Client: Which surface of the target does this nanobody cover? The target is acylphosphatase from Clostridium beijerinckii: MIRYSAIVQGRVQGVGFRYFIQLTACKLSLTGWCKNLMNGNVEIEVQGLENNVLSFVSEIKKGNGFAKVSDIDLNILPVLDGEKKFSIKY

The starting nanobody is: QVQLQESGGGLVQAGGSLRLSCAASGITSSNYDMAWYRQTPGKQRERIAIIYRAGQIKYVDSVKGRFTISRDDAKNTMYLQMNSLIPEDTAVYYCNLARMRVFRPIEFWGRGTQVTVSS

Predicted structure:
Amino acid sequence: MIRYSAIVQGRVQGVGFRYFIQLTACKLSLTGWCKNLMNGNVEIEVQGLENNVLSFVSEIKKGNGFAKVSDIDLNILPVLDGEKKFSIKY
Amino acid sequence: QVQLQESGGGLVQAGGSLRLSCAASGITSSNYDMAWYRQTPGKQRERIAIIYRAGQIKYVDSVKGRFTISRDDAKNTMYLQMNSLIPEDTAVYYCNLARMRVFRPIEFWGRGTQVTVSS
């Protein structure tokens, strides 16, 4: 089990990106959340099996065909107990 | 220009202690994960301790309980307290600062400091 914070930069808001993030996390059995930031970036916290988290990061890097990801800044966080879903926060 | 300078190495008797320091300049250390590595001749450099930006700490089993990593970001400095030293701890110890950026990974290394543990 590993937990990351990810700050995603680029043309990443207003293009269905948070929905893509949520679907990708669910497909990979990951928990956490994503949120649009006031500065135009997307913030993610994601947790699960390390190989699945790495796959998630690879998919987010590629984007959904509409988003243009220019950077992803990763930070390791403490693992949370009892987190059961991946949510979009507003 | 980023520089990492290790200090505190030297010769010590088995069972003794040393405190290593790593002073960073040219960067803000709070933006980085900070780690100690060591290397013996003929072996790959091994990460022995890491303290992440969020404060999580990890050690390899061979030093757990004997070594303590810490950081003082106000001084741009990281430390390694090494207690109960054994001859197998003899190595060059390296300071490492890193930030995980998927498109542009960032990593800095110190020059290393020799630690020699005599029996």
């Amino acid at each position: 089990m590993i937990r990351y914070s990810a700050i995603v930069q680029g043309r990443v808001q207003g293009v269905g990106f948070r929905y893509f993030i949520q679907l990708t996390a669910c497909k990979l059995s990951l928990t956490g959340w994503c949120k649009n930031l006031m500065n135009g970036n997307v913030e993610i916290e994601v947790q699960g099996l390390e190989n699945n988290v790495l796959s998630f990061v690879s998919e987010i890097k590629k984007g959904n065909g509409f988003a243009k990801v220019s950077d992803i800044d990763l930070n390791i966080l403490p693992v949370l107990d009892g987190e059961k879903k991946f949510s979009i926060k507003y | 220009q980023v520089q990492l300078q290790e200090s505190g190495g030297g010769l010590v008797q088995a069972g003794g202690s040393l405190r290593l320091s790593c002073a960073a300049s040219g960067i803000t250390s709070s933006n980085y994960d900070m780690a100690w590595y060591r290397q013996t001749p003929g072996k790959q450099r091994e990460r022995i301790a890491i303290i992440y930006r969020a404060g999580q700490i990890k050690y390899v089993d061979s030093v757990k309980g004997r070594f303590t990593i810490s950081r003082d970001d106000a001084k741009n400095t990281m430390y390694l307290q090494m207690n109960s030293l054994i001859p197998e701890d003899t190595a060059v110890y390296y300071c490492n600062l890193a930030r995980m950026r998927v498109f542009r990974p960032i990593e800095f290394w110190g020059r290393g400091t020799q630690v020699t543990v005599s029996s």

Consultant: It covers the target's strand from V69 to I76 and the neighbouring helix at K61, using CDR2 and CDR3. Numbering is sequential along each chain, not by an antibody scheme. All structures and binding outcomes here are computed predictions, not laboratory measurements.

Client: What does R99N+F103L do to the binder?

Consultant: It underperforms the starting design badly in silico, with no reliable docking. In CDR3, R99 forms a salt bridge with target D73, while F103 lies against target K61 and V69 through I72. Asparagine lacks the charge and leucine the broad ring, so either loss could matter.

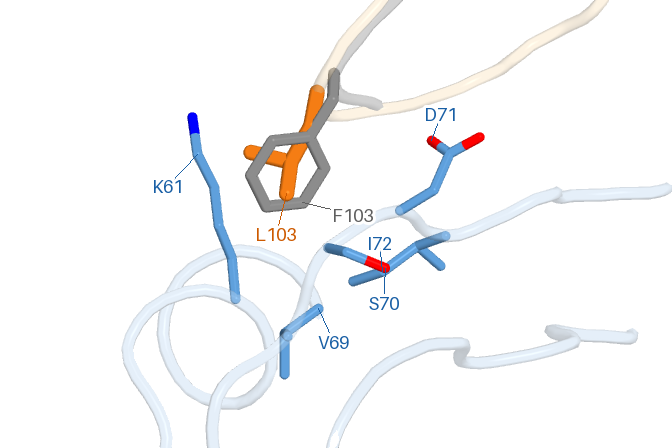
F103L beside target K61 and V69 through I72, with the old side chain gray, the new one orange and the target blue. In every panel, a dashed line is a polar contact in that particular model; the text goes by what most predictions agree on, which may be fewer bonds.

Client: And Y52D+R53S+F103K?

Consultant: This also falls far short, and its placement is uncertain. In CDR2, Y52 rests on target I76, and R53 pairs with target D73 and hydrogen-bonds to L74 and N75. Serine cannot match that reach, and both aromatic rings give way to charges that probably pack poorly.

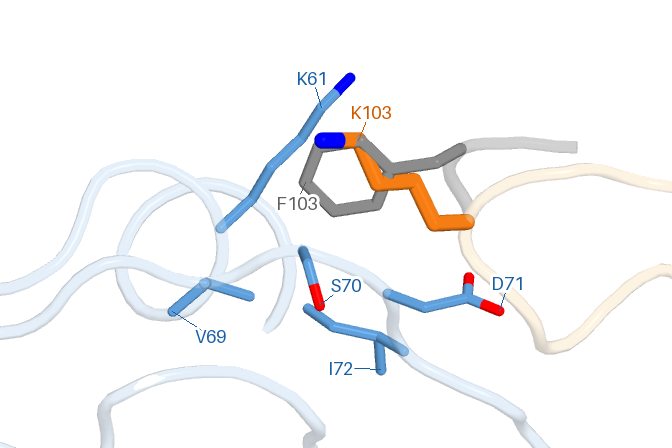
F103K, overlaid on the earlier pose, near target K61 and V69 through I72.

Client: How about R101D+R104K?

Consultant: The design underperforms heavily and finds no dependable pose. Both CDR3 arginines form salt bridges with target D71. Lysine keeps the charge, but aspartate sets acid against acid, a plausible source of repulsion.

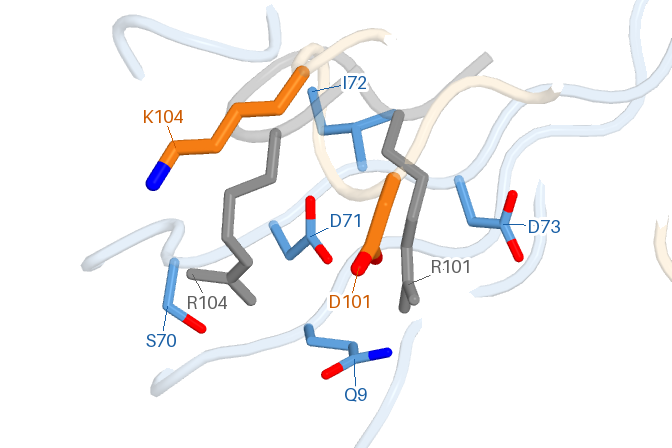
R101D+R104K, overlaid on the earlier pose, near target D71 and D73.

Client: What comes of Q56N+M100R?

Consultant: It outperforms the start in silico and becomes the incumbent. In CDR2, Q56 only grazes the target, whereas the shorter N56 settles against its loop residues L77 and P78. In CDR3, R100 keeps methionine's backbone hydrogen bond to target L74 and its packing with L74 and I76, though not N75. The snugger loop contact may help, but neither replacement is tested alone.

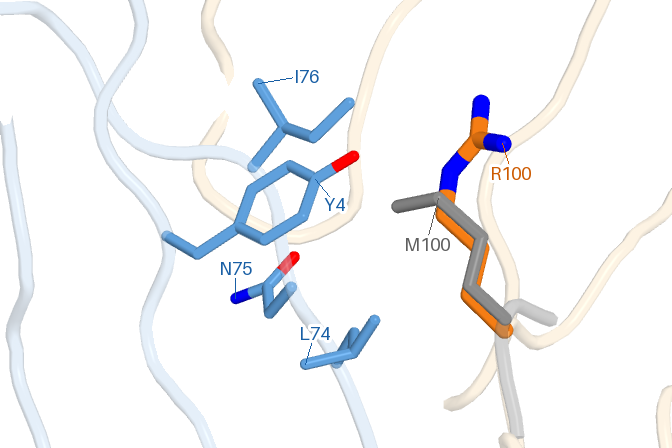
M100R among target Y4, L74, N75 and I76.

Client: Building on that, M34Q+I57T+R101Y?

Consultant: This outperforms the incumbent, and all three replacements carry forward. Binder positions 34 and 57 make no lasting target contact before or after. Y101 lies across target D71 and D73 as arginine does, but without the D71 salt bridge. That bridge appears dispensable, although the contacts do not explain the gain.

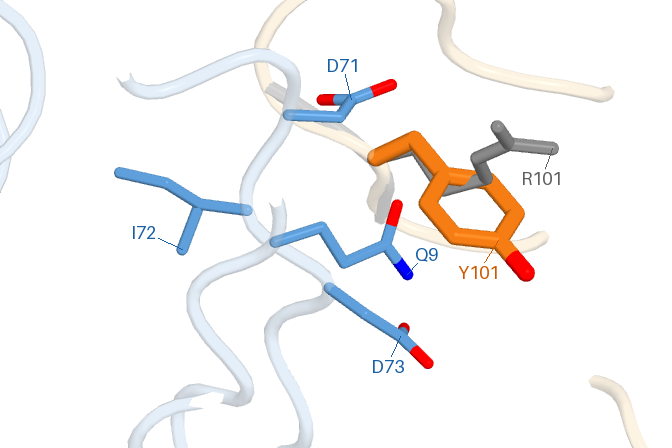
R101Y beside target Q9 and D71 through D73.

Client: What about N56P+Y101R+R104K?

Consultant: It underperforms in silico. Proline still meets target P78 and adds L77, but lacks the hydrogen bond that N56 makes to the target's I76 backbone in the incumbent. Binder R53 also loses its bond to target N75. R101 regains the D71 salt bridge, while position 104 only brushes D71 either way. The lost hydrogen bonds may outweigh the recovered charge pair.

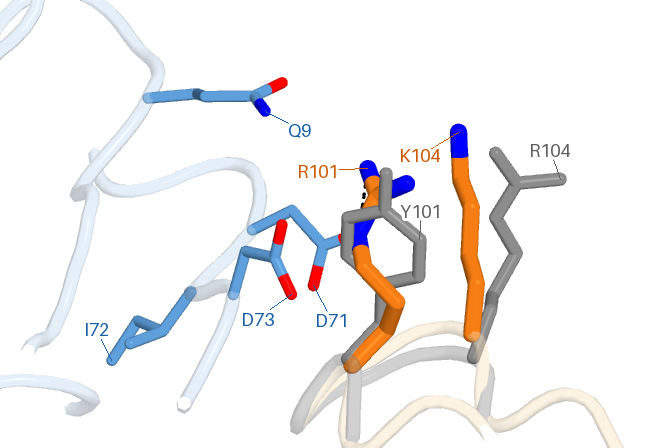
Y101R+R104K near target D71 and D73.

Client: And R100Y+Y101N+F103W?

Consultant: The prediction is far worse, with no settled binding mode. These CDR3 positions follow the target strand: R100 at L74, Y101 over D71 and D73, and F103 between the strand and K61. Bulkier rings at 100 and 103 may crowd the fit, while asparagine covers less surface than tyrosine.

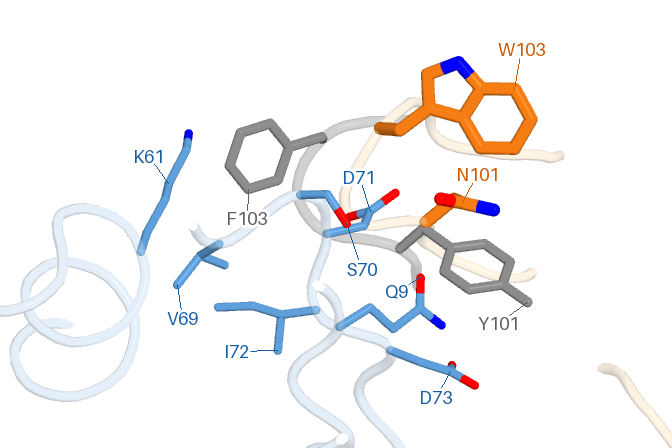
F103W+Y101N, overlaid on the earlier pose, near target K61 and V69 through D73.

Client: How does Y52I+A54P+R100S fare?

Consultant: It underperforms by a wide margin and cannot be placed with confidence. The binder gives up the ring against target I76 and the long side chain against L74. A54 only skims target N75 through L77, but proline there could distort CDR2.

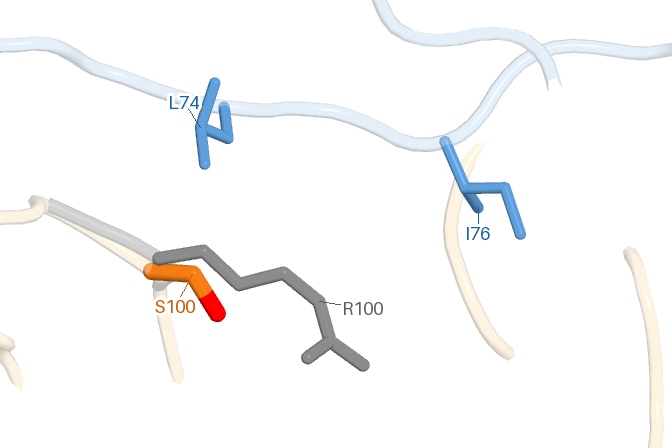
R100S beside target L74 and I76.

Client: What happens with N56Q+R100P+Y101R?

Consultant: Again there is a steep computed drop and no trustworthy pose. R100 pairs its backbone with target L74, and proline, lacking an amide hydrogen, could disrupt that pairing. The design also replaces the asparagine bonded to target I76 and the ring over D71 and D73, so the cause is not isolated.

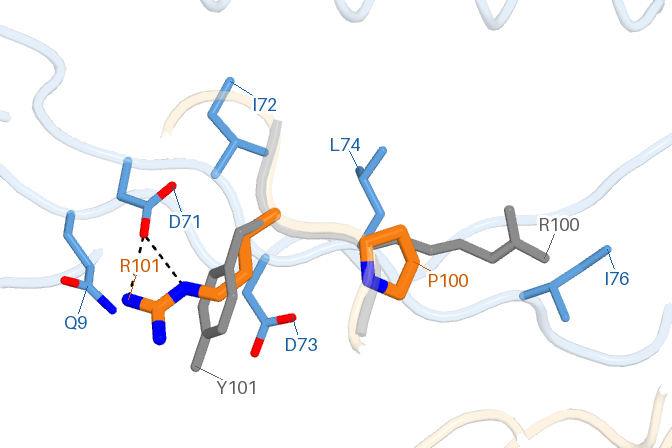
Y101R+R100P near target D71 through L74 and I76.

Client: And R53Y+A54S+R100I?

Consultant: This underperforms sharply, leaving the docking unresolved. Tyrosine cannot reproduce R53's salt bridge to target D73, and branched isoleucine may sit differently from R100 against target L74. Serine changes a position with only glancing contact.

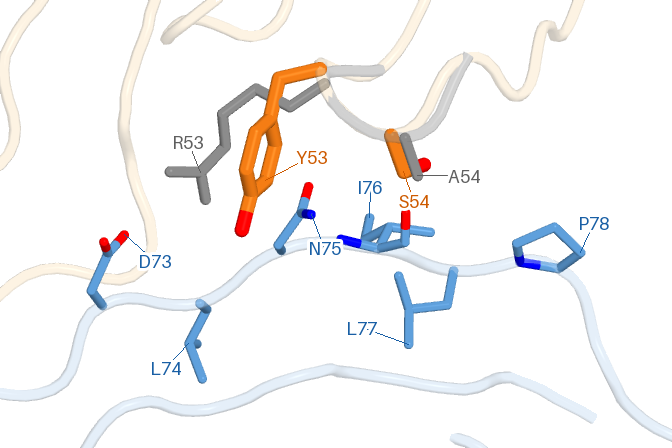
R53Y+A54S, overlaid on the earlier pose, along target D73 through P78.

Client: What about D33Q+R104K?

Consultant: It trails the incumbent by far, with no convincing pose. D33, in CDR1, is only marginally in contact with target N75, as R104 is with D71. Such faint contacts do not explain so large a drop.

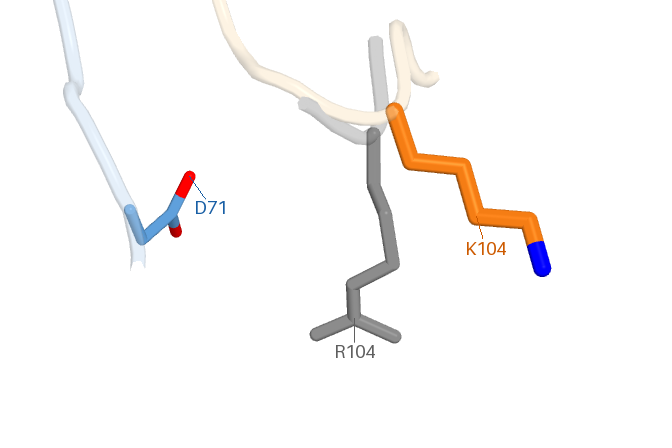
R104K beside target D71.

Client: How does R100L+Y101R compare?

Consultant: It underperforms greatly in silico. Leucine preserves the backbone bond and packing with target L74, R101 forms a salt bridge with D71, and binder F103 gains contact with I72. However, binder V102 and F103 both lose backbone hydrogen bonds involving target D71. The way CDR3 sits on the strand may count for more than the added salt bridge.

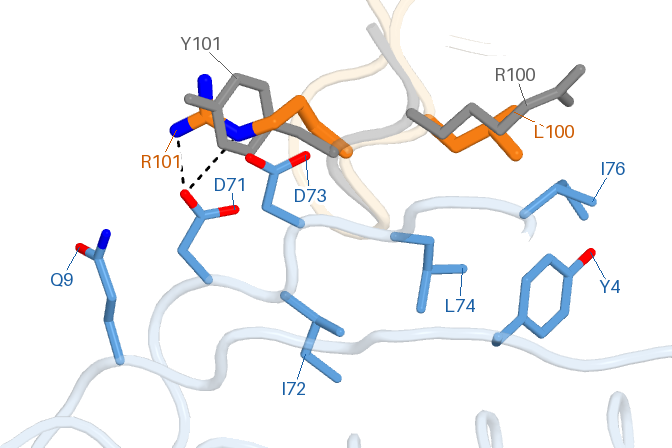
R100L+Y101R near target Y4, D71, D73 and L74.

Client: And D33Q+K58E?

Consultant: This design outperforms the incumbent and takes its place. Neither Q33 nor E58, in CDR2, holds a steady target contact, so the effect is probably indirect. Binder R100 gains a hydrogen bond to target Y4, R53's bond to target N75 now involves backbone, and F103 loses contact with target V69. Since D33Q also appears in the much poorer D33Q+R104K, its accompanying replacement seems to matter.

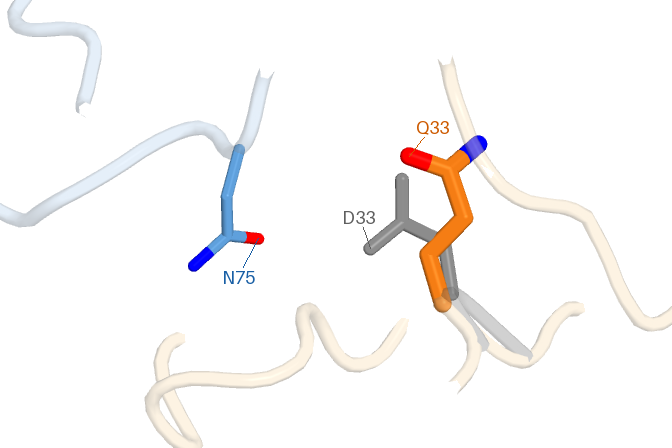
D33Q near target N75.

Client: From there, R99Y+F103S?

Consultant: It underperforms severely and yields no reliable complex. Tyrosine removes the charge paired with target D73, and serine removes the ring against target K61, S70 and D71. As with R99N+F103L, the two losses cannot be separated.

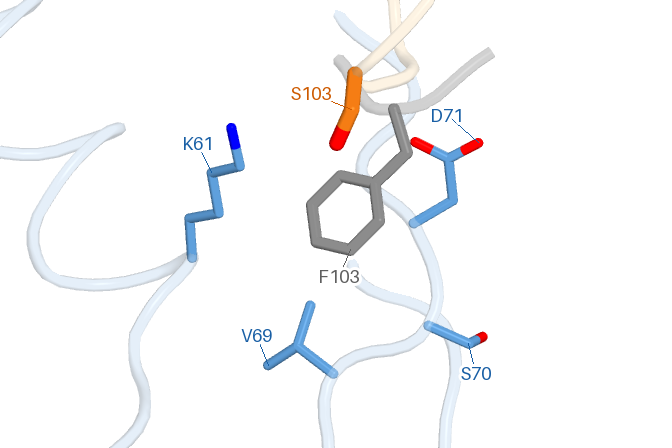
F103S, overlaid on the earlier pose, near target K61 and V69 through D71.

Client: What does Y52N+N56M give?

Consultant: A much poorer prediction, with the binder's position in doubt. Y52 covers target I76, while N56 bonds to that residue's backbone and nestles against L77 and P78. Asparagine at 52 offers little hydrophobic surface, and methionine lacks the side-chain amide, so CDR2 probably loses its hold.

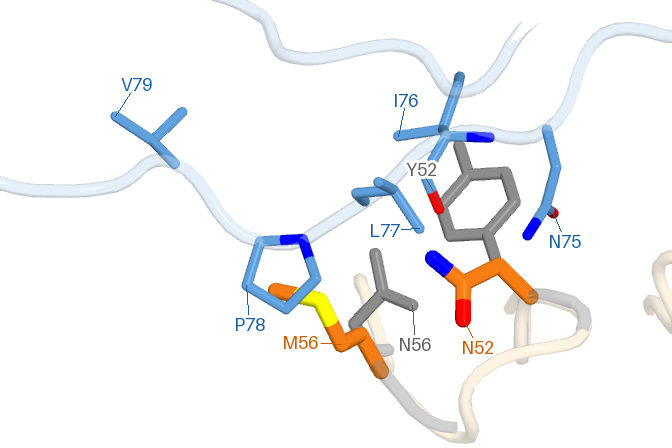
N56M+Y52N, overlaid on the earlier pose, along target N75 through V79.

Client: And R53S+V102F?

Consultant: This underperforms markedly, without a credible pose. Serine forfeits the salt bridge to target D73. V102 fits among target K61, I72 and L74 while its backbone bonds to the strand, and phenylalanine may be too large for that space.

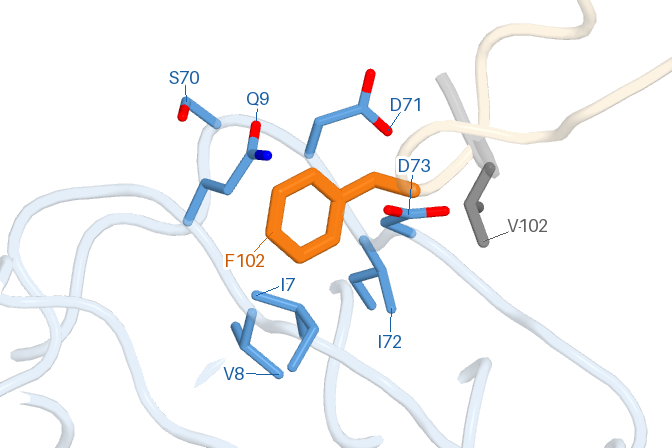
V102F, overlaid on the earlier pose, near target I7 through Q9 and S70 through D73.

Client: What about A54G+N56Q+R100M?

Consultant: It falls far below the incumbent in silico. Q56 only grazes the target loop and loses the bond to I76, while G54 retains just a faint contact with N75. M100 keeps its hold on target L74 and adds N75, but drops the bond to Y4. Binder R53 loses its backbone bond with target N75, though F103 regains V69. The missing hydrogen bonds are a plausible cause.

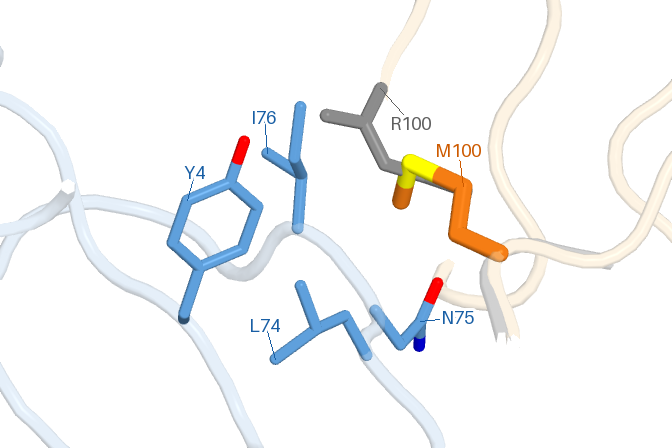
R100M among target Y4, L74, N75 and I76.

Client: Which design is best overall?

Consultant: The one carrying D33Q+M34Q+Q56N+I57T+K58E+M100R+R101Y. It far outperforms the start in silico and has a confidently predicted interface. Its sequence is: QVQLQESGGGLVQAGGSLRLSCAASGITSSNYQQAWYRQTPGKQRERIAIIYRAGNTEYVDSVKGRFTISRDDAKNTMYLQMNSLIPEDTAVYYCNLARRYVFRPIEFWGRGTQVTVSS

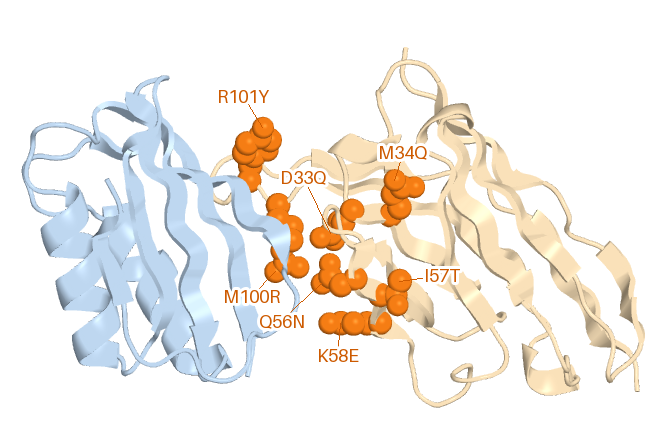
The final complex, with the target pale blue, the binder pale orange and side chains that differ from the start as orange spheres.

Client: So what does this target want from a binder?

Consultant: The predictions favor a CDR3 that pairs with the target strand, through backbone bonds from binder position 100 to L74 and from 102 to I72. They favor compact, hydrophobic V102 and aromatic F103 near target K61, with Y101 lying over target D71 and D73. Arginines suit binder positions 53 and 99 for target D73, 104 for D71, and 100 for Y4. In CDR2, Y52 covers target I76, and short, polar N56 bonds to its backbone beside L77 and P78.

Designs fare worse when they put prolines in these loops, face D71 with an acid, enlarge V102, replace the rings at 52 or 103, or restore a salt bridge at 101 while losing hydrogen bonds elsewhere. Every design combines replacements, so these preferences remain inferences about predicted binding.